The binder lies across a surface on the transporter component MlaB from Streptomyces, built from helices and the loops between them. Greasy side chains make up much of this surface, with arginines and a few acidic residues set among them. The design is a small helical protein of 90 residues, and its first two helices make the contacts.

Target, MlaB: MSPEPARPRPAAAAPVPAGPRLDVYPLTGRRGFRAAGEVSLPTRVIWERALERAVREGEDVYYLELSALTFVDVAGAGVLADAARSLGEGRRLVLHRPPGSLPRVLDLLWPGLAGIEVSAS

Starting binder: DDRAERELFADILASLERMYRYLREVRRSGGGSGEGARRRRRSMRRTARAEVELLRRIDRRLRRRIFRRVPRRSQRRFRRLLRRIERELQ

Predicted complex (target, then binder):
């Protein structure tokens, strides 16, 4: 289930630094994914791929369950903003329980952005 | 609202701090000298430069006094950290 903590000196095949993680799981019973962990420089590719899928595969509503995200950096908010702009009319991403900073950064840098709905529950 | 704005700025500073820490850790670990490691470092630096551009937009807003409720000390910390990151990316 949960991996053991990383040891201080892993073998030479260990990944470039033991850093933050991001796990993305499809939701059951609705179009969307759950993300757990941290959106930051080392995990940005994972986040980008998840949002590319959301744009490509979503219908009118695509759900992002974000209550297990511990951190989203400014670039991560930018990926989300770009995804929202790529949606067609009548489509939206619903952010369930995002870290509080995420909606605030979106409002700061992408004011008036369409295609995103924030849900606390 | 003063509290919400301070919390937002604190979160932005945390973004900078995480990026700086990671860039330094990658440099310290070496990441290897092979072609794969060099490609990974170049890609990482490209994404970091993109984030720096977004953070410069925030800095411009501070200069226009959009964040009047953010203490000058916090604004100076933001700028110092941004400069440190820029040096790491050169």
């Amino acid at each position: 289930m949960s991996p053991e903590p990383a040891r201080p000196r892993p073998a030479a095949a260990a990944p470039v630094p033991a850093g933050p993680r991001l796990d993305v799981y499809p939701l059951t019973g609705r179009r969307g994914f759950r993300a757990a962990g941290e959106v930051s420089l080392p995990t940005r590719v994972i986040w980008e791929r998840a949002l590319e899928r959301a744009v490509r595969e979503g219908e009118d509503v695509y759900y992002l369950e974000l209550s297990a995200l511990t951190f989203v950096d400014v670039a991560g908010a930018g990926v989300l903003a770009d995804a929202a702009r790529s949606l067609g009319e009548g489509r939206r991403l619903v952010l369930h329980r995002p870290p509080g900073s995420l909606p605030r950064v979106l409002d700061l840098l992408w004011p008036g952005l369409a295609g995103i709905e924030v849900s606390a529950s | 609202d003063d509290r919400a704005e301070r919390e937002l700025f604190a979160d932005i500073l945390a973004s900078l701090e995480r990026m700086y820490r990671y860039l330094r850790e990658v440099r310290r670990s070496g990441g290897g000298s092979g072609e794969g490691a060099r490609r990974r470092r170049r890609s990482m630096r490209r994404t970091a430069r993109a984030e720096v551009e977004l953070l410069r937009r925030i800095d411009r807003r501070l200069r226009r006094r959009i964040f009047r409720r953010v203490p000058r000390r916090s604004q100076r910390r933001f700028r110092r950290l941004l400069r440190r990151i820029e040096r790491e990316l050169q």

On the target, Leu41, Pro42, Arg44 and Glu48 line one end of the site. Phe71, Val72, Asp73, Val74 and Ala75 run through the middle, and Ser101, Arg104, Val105, Leu108 and Leu109 form the other end. Binder helix 1 reaches these through residues such as Leu8, Asp11, Arg18 and Tyr22, and helix 2 through residues from Met44 to Phe67. The structures and the effects described here are all computed, from predicted complexes judged at their interface; none has been measured.

## Trial 1: E51S

E51S replaces a charged helix 2 residue with a small polar one, and predicted affinity stays about the same. In the starting design, binder Glu51 rests against target Ala75 but sits near Asp73, which is also negative. Ser51 makes only slight contact with Arg44 and Ala75. Losing the contact and losing the repulsion may roughly cancel. The starting design remains the running best.

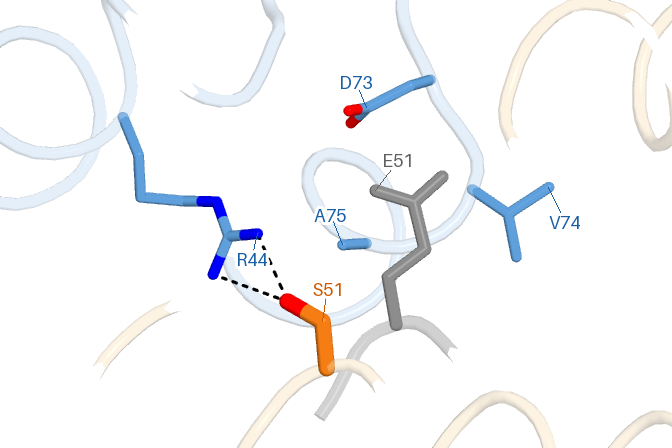
Close-up of E51S, with the old side chain in gray, the new one in orange and target residues Arg44, Asp73, Val74 and Ala75 in blue. Dashes in these pictures mark polar contacts in a single prediction; the description keeps to bonds found in a majority of the models.

## Trial 2: Y22G

With Y22G, on helix 1, predicted affinity decreases. Tyr22 lays its aromatic ring against target Leu41 and Pro42; Gly22 has no side chain and only grazes Leu41. The likely reason is the loss of that greasy contact, though glycine also tends to loosen a helix. The starting design is kept.

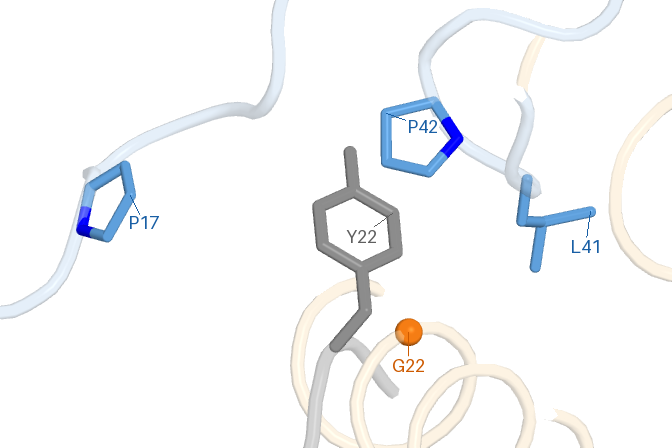
Close-up of Y22G beside target residues Pro17, Leu41 and Pro42.

## Trial 3: D11E

D11E lengthens an acidic side chain on helix 1 while keeping its charge, and predicted affinity is essentially unchanged. Asp11 touches target Ser101 and forms a salt bridge with Arg104. Glu11 still touches Ser101, but the salt bridge is no longer seen. The negative charge stays in the neighborhood, which may be why so little changes. The running best is still the starting design.

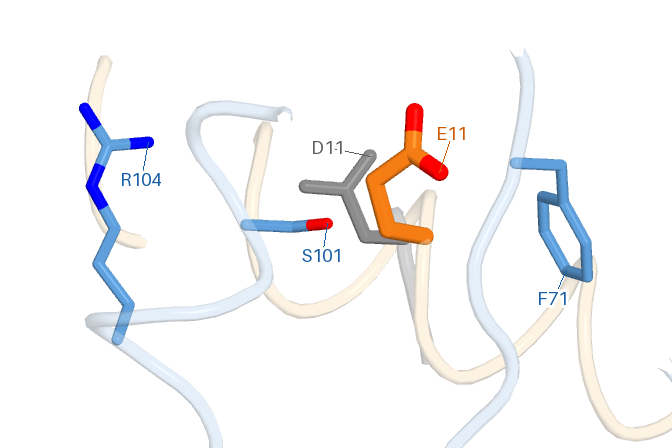
Close-up of D11E beside target residues Phe71, Ser101 and Arg104.

## Trial 4: E25D

E25D shortens another acidic residue on helix 1, and predicted affinity holds steady. Neither Glu25 nor Asp25 has a lasting contact with the target, and the charge is the same, so there is little reason to expect a shift. The mutation is not carried forward.

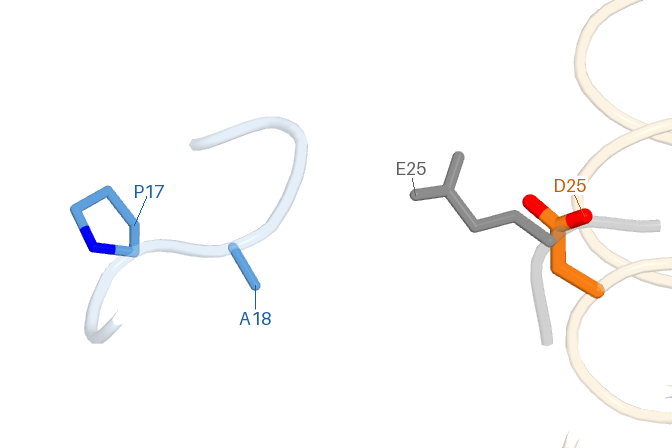
Close-up of E25D, with target residues Pro17 and Ala18 drawn.

## Trial 5: I58A

I58A trims a bulky helix 2 side chain to a methyl group, and predicted affinity increases. Ile58 packs against target Leu109, whereas Ala58 just brushes it. Arg57 also loses its hydrogen bond to the Leu109 backbone, and Phe67 its contact with Leu108. In return, Glu7 gains contact and a salt bridge with Arg104, and Ser15 now meets Val74. Relief of crowding by the smaller side chain is a possible reason, but the contacts don't prove it. I58A becomes the running best.

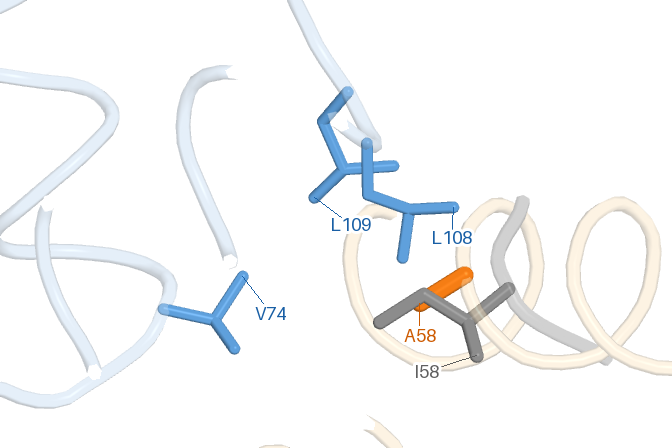
Close-up of I58A beside target residues Val74, Leu108 and Leu109.

## Trial 6: M44Q

M44Q, added to I58A, puts a polar side chain of similar length on helix 2, and predicted affinity barely moves. Both Met44 and Gln44 lie against target Leu41, while Glu7 loses its packing on Arg104. The similar reach of the two side chains may explain the tolerance. The running best remains the I58A design.

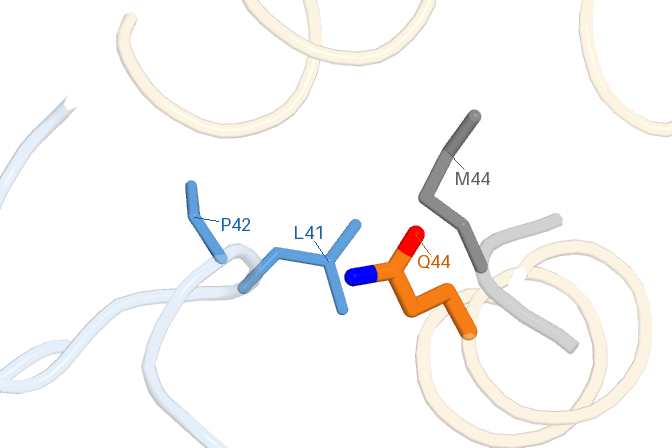
Close-up of M44Q beside target residues Leu41 and Pro42.

## Trial 7: I12V

I12V removes one carbon from a greasy helix 1 side chain, and predicted affinity is about level with the running best. Ile12 and Val12 alike make only light contact with target Val74 and Leu108. Elsewhere, Glu51 gains a salt bridge with Arg44 as Thr47 loses its hydrogen bond to the same arginine. So small a change in size fits the flat result. I12V is not kept here.

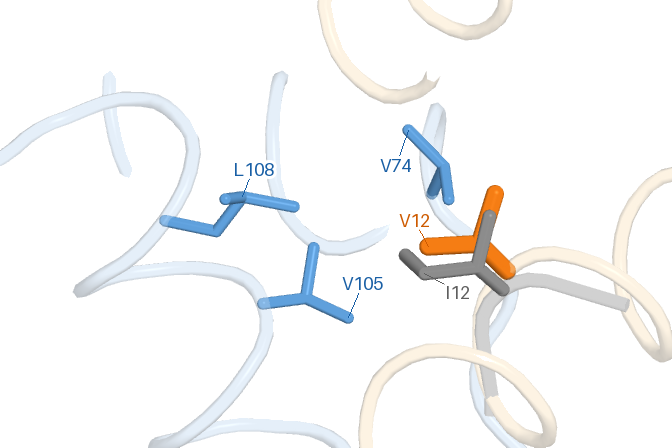
Close-up of I12V beside target residues Val74, Val105 and Leu108.

## Trial 8: E7K

E7K reverses the charge of a helix 1 residue, yet predicted affinity is nearly unchanged. Glu7 packs on target Arg104 and pairs with it in a salt bridge. Lys7 still packs there, but now sets positive beside positive, and Thr47 loses its hydrogen bond to Arg44. A penalty would be the simple expectation, and the contacts don't explain why none appears. The I58A design stays in place.

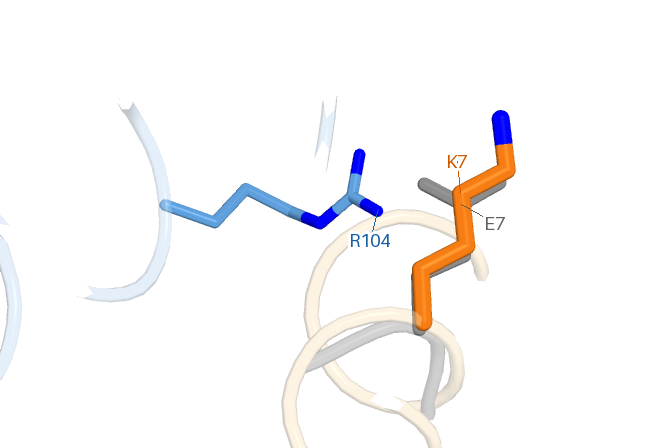
Close-up of E7K beside target residue Arg104.

## Trial 9: R65S

R65S swaps a long, charged helix 2 side chain for a short one, and predicted affinity decreases sharply. Arg65 packs along target Leu108; Ser65 has no steady contact, probably because it is too short. The damage spreads to helix 1, where Glu7 loses its packing on Arg104, Asp11 its salt bridge with Arg104, and Ser15 its contact with Val74. Ile12 gains packing on Val74, which evidently doesn't compensate. The mutation is dropped.

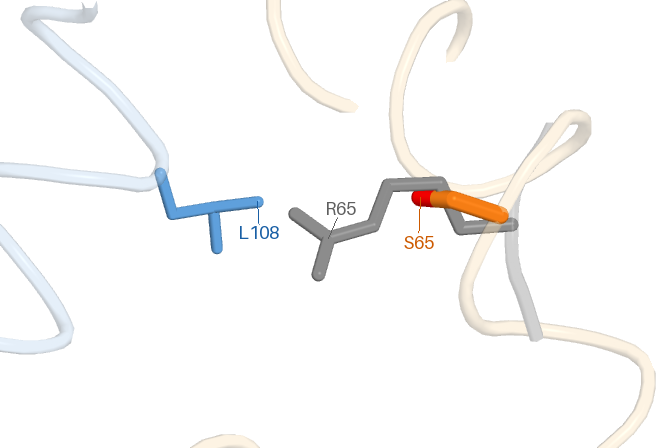
Close-up of R65S beside target residue Leu108.

## Trial 10: R18Y

R18Y exchanges a positive helix 1 side chain for an aromatic one, with a large decrease in predicted affinity. Arg18 forms a salt bridge with target Glu38 and packs on Phe71. Tyr18 packs on Ser40 instead and, being uncharged, cannot replace the salt bridge. Glu7 and Asp11 also lose contacts with Arg104, so the fall need not come from position 18 alone. The running best is unchanged.

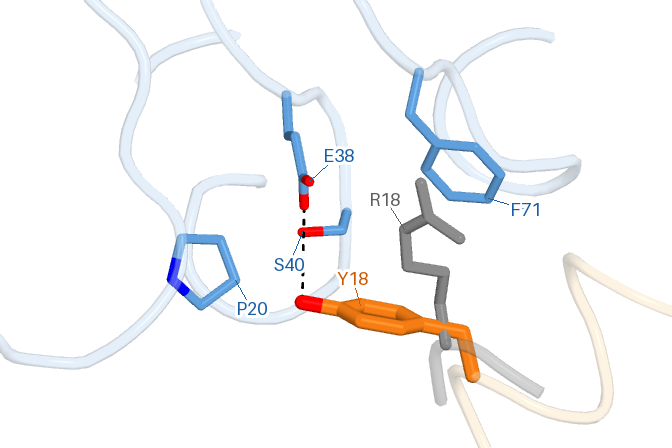
Close-up of R18Y beside target residues Pro20, Glu38, Ser40 and Phe71.

## Trial 11: T47R

T47R brings a long positive side chain to helix 2, and predicted affinity increases. Thr47 packs on target Leu41 and Arg44 and hydrogen-bonds to Arg44. Arg47 keeps the contact with Arg44, gives up Leu41, and forms a salt bridge with Glu48. Glu51 also gains a salt bridge with Arg44. The new pairings of opposite charge are a plausible source of the gain. T47R joins I58A in the running best.

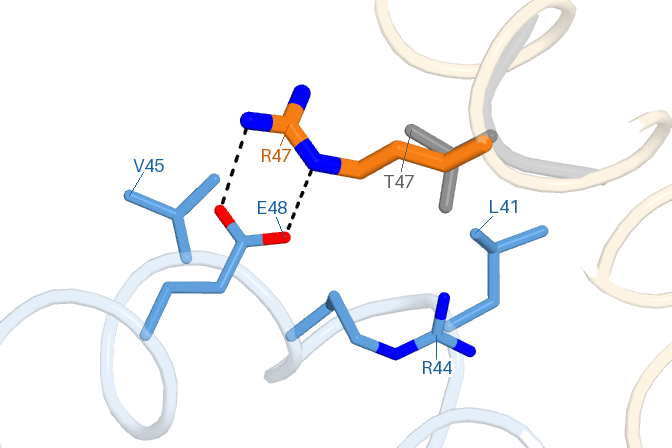
Close-up of T47R beside target residues Leu41, Arg44, Val45 and Glu48.

## Trial 12: I12V

I12V returns, this time alongside I58A and T47R, and predicted affinity increases. The local contacts are again light: Ile12 grazes target Val74, Val105 and Leu108, and Val12 only Val74 and Leu108. These contacts don't account for the gain. Since the same mutation made no difference before T47R was present, its benefit appears to depend on the surrounding design. The running best now carries I58A, T47R and I12V.

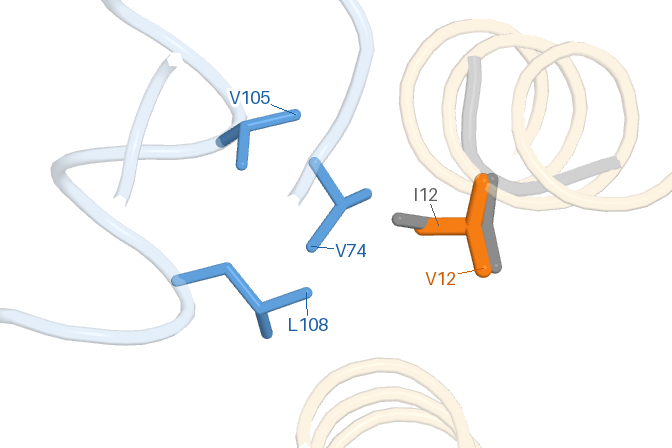
Close-up of I12V in the later design, beside target residues Val74, Val105 and Leu108.

## Trial 13: Q75E

Q75E adds a negative charge on helix 3, and predicted affinity decreases. Neither Gln75 nor Glu75 has a steady contact with the target. The one recorded change is at a distance, where Glu51 no longer packs on Asp73, and that is too little to explain the drop. The running best stands.

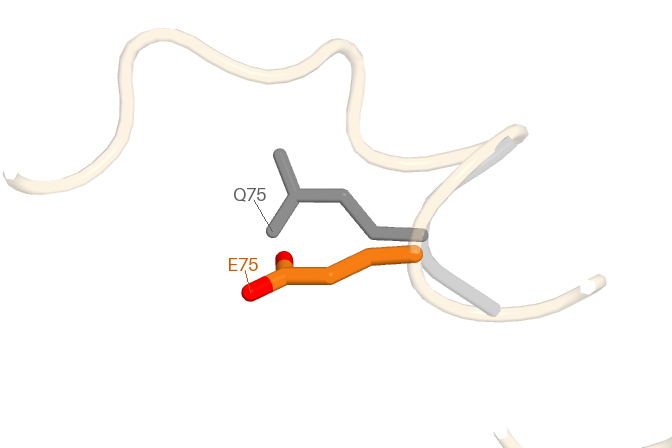
Close-up of Q75E, where no target residue is close enough to be drawn.

## Trial 14: L55H

L55H puts a polar ring in place of a greasy helix 2 side chain, and predicted affinity decreases. Leu55 and His55 both pack on target Val74, so contact alone doesn't separate them. Polarity may: histidine is a poorer partner for valine than leucine is. Glu51 also loses its packing on Asp73. Leu55 is retained.

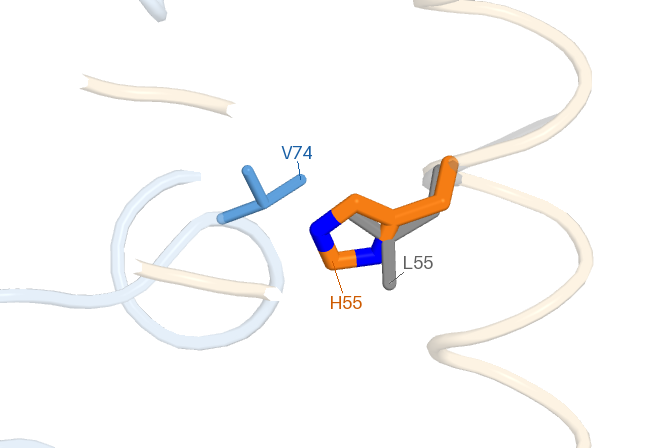
Close-up of L55H beside target residue Val74.

## Trial 15: A4E

A4E places an acidic side chain near the start of helix 1, and predicted affinity remains about the same. Ala4 has no steady target contact, and Glu4 makes only a faint one with Arg104. The charges are opposite, but so slight a contact probably adds little. Ala4 stays.

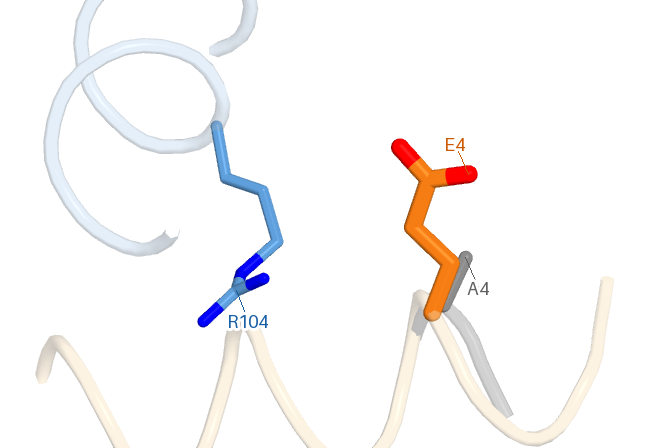
Close-up of A4E beside target residue Arg104.

## Trial 16: A48M

A48M enlarges a small helix 2 side chain, and predicted affinity decreases. Ala48 lightly touches target Leu41, while Met48 packs on it firmly. Greasy contact is gained, yet the result is poorer, perhaps because the larger side chain crowds the interface. Glu51 loses its packing on Asp73 here too. The mutation is left out.

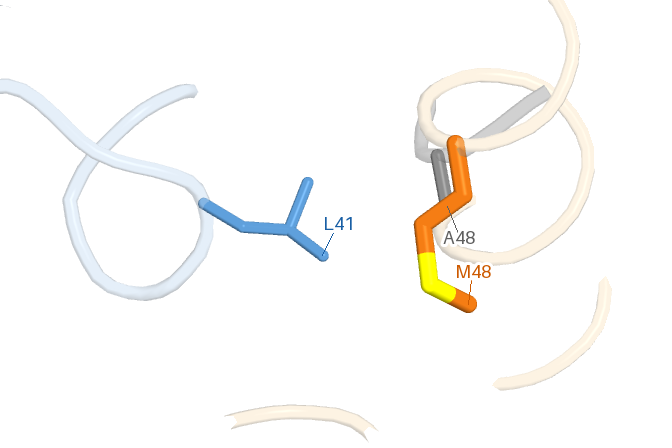
Close-up of A48M beside target residue Leu41.

## What this target wants from a binder

The overall best design carries I58A, T47R and I12V, and its predicted affinity is far higher than that of the starting design.

Final binder: DDRAERELFADVLASLERMYRYLREVRRSGGGSGEGARRRRRSMRRRARAEVELLRRADRRLRRRIFRRVPRRSQRRFRRLLRRIERELQ

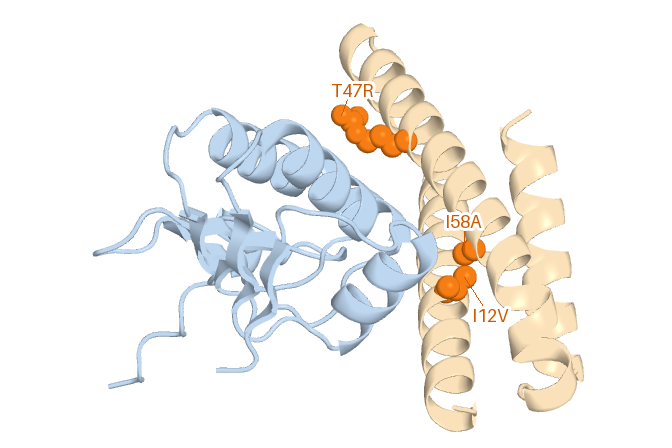
The whole final complex, with the target in pale blue, the binder in pale orange and the side chains that differ from the start shown as orange spheres.

The predictions favor a binder that matches greasy patches with greasy side chains and places charges opposite their partners. On helix 1, position 22 wants a side chain with real surface, such as Tyr, against Leu41 and Pro42; glycine is best avoided. Position 18 favors Arg, which can pair with Glu38 and cover Phe71, and Tyr is a poor substitute. On helix 2, position 55 favors greasy Leu over His against Val74, and position 47 favors Arg, within reach of Glu48.

Size matters as much as chemistry. Ala suits position 58 better than Ile, and position 48 better than Met, even though the larger side chain makes the fuller contact in both cases. Val at position 12 helps only in the design that already has T47R. Arg65 looked important when Ser replaced it, but that was tested before T47R and I12V, and in the final model Arg61 and Leu62 are the main contacts with Leu108.

Arg104 attracts acidic residues, and Glu7 and Asp11 both pair with it in the final model. Neither salt bridge seems essential alone, since E7K and D11E each left predicted affinity about level in earlier designs. Positions 4, 25 and 44 tolerated the single change tried at each. Position 75 is a caution: a new negative charge there is disfavored, although it lies away from the target and the contacts don't say why.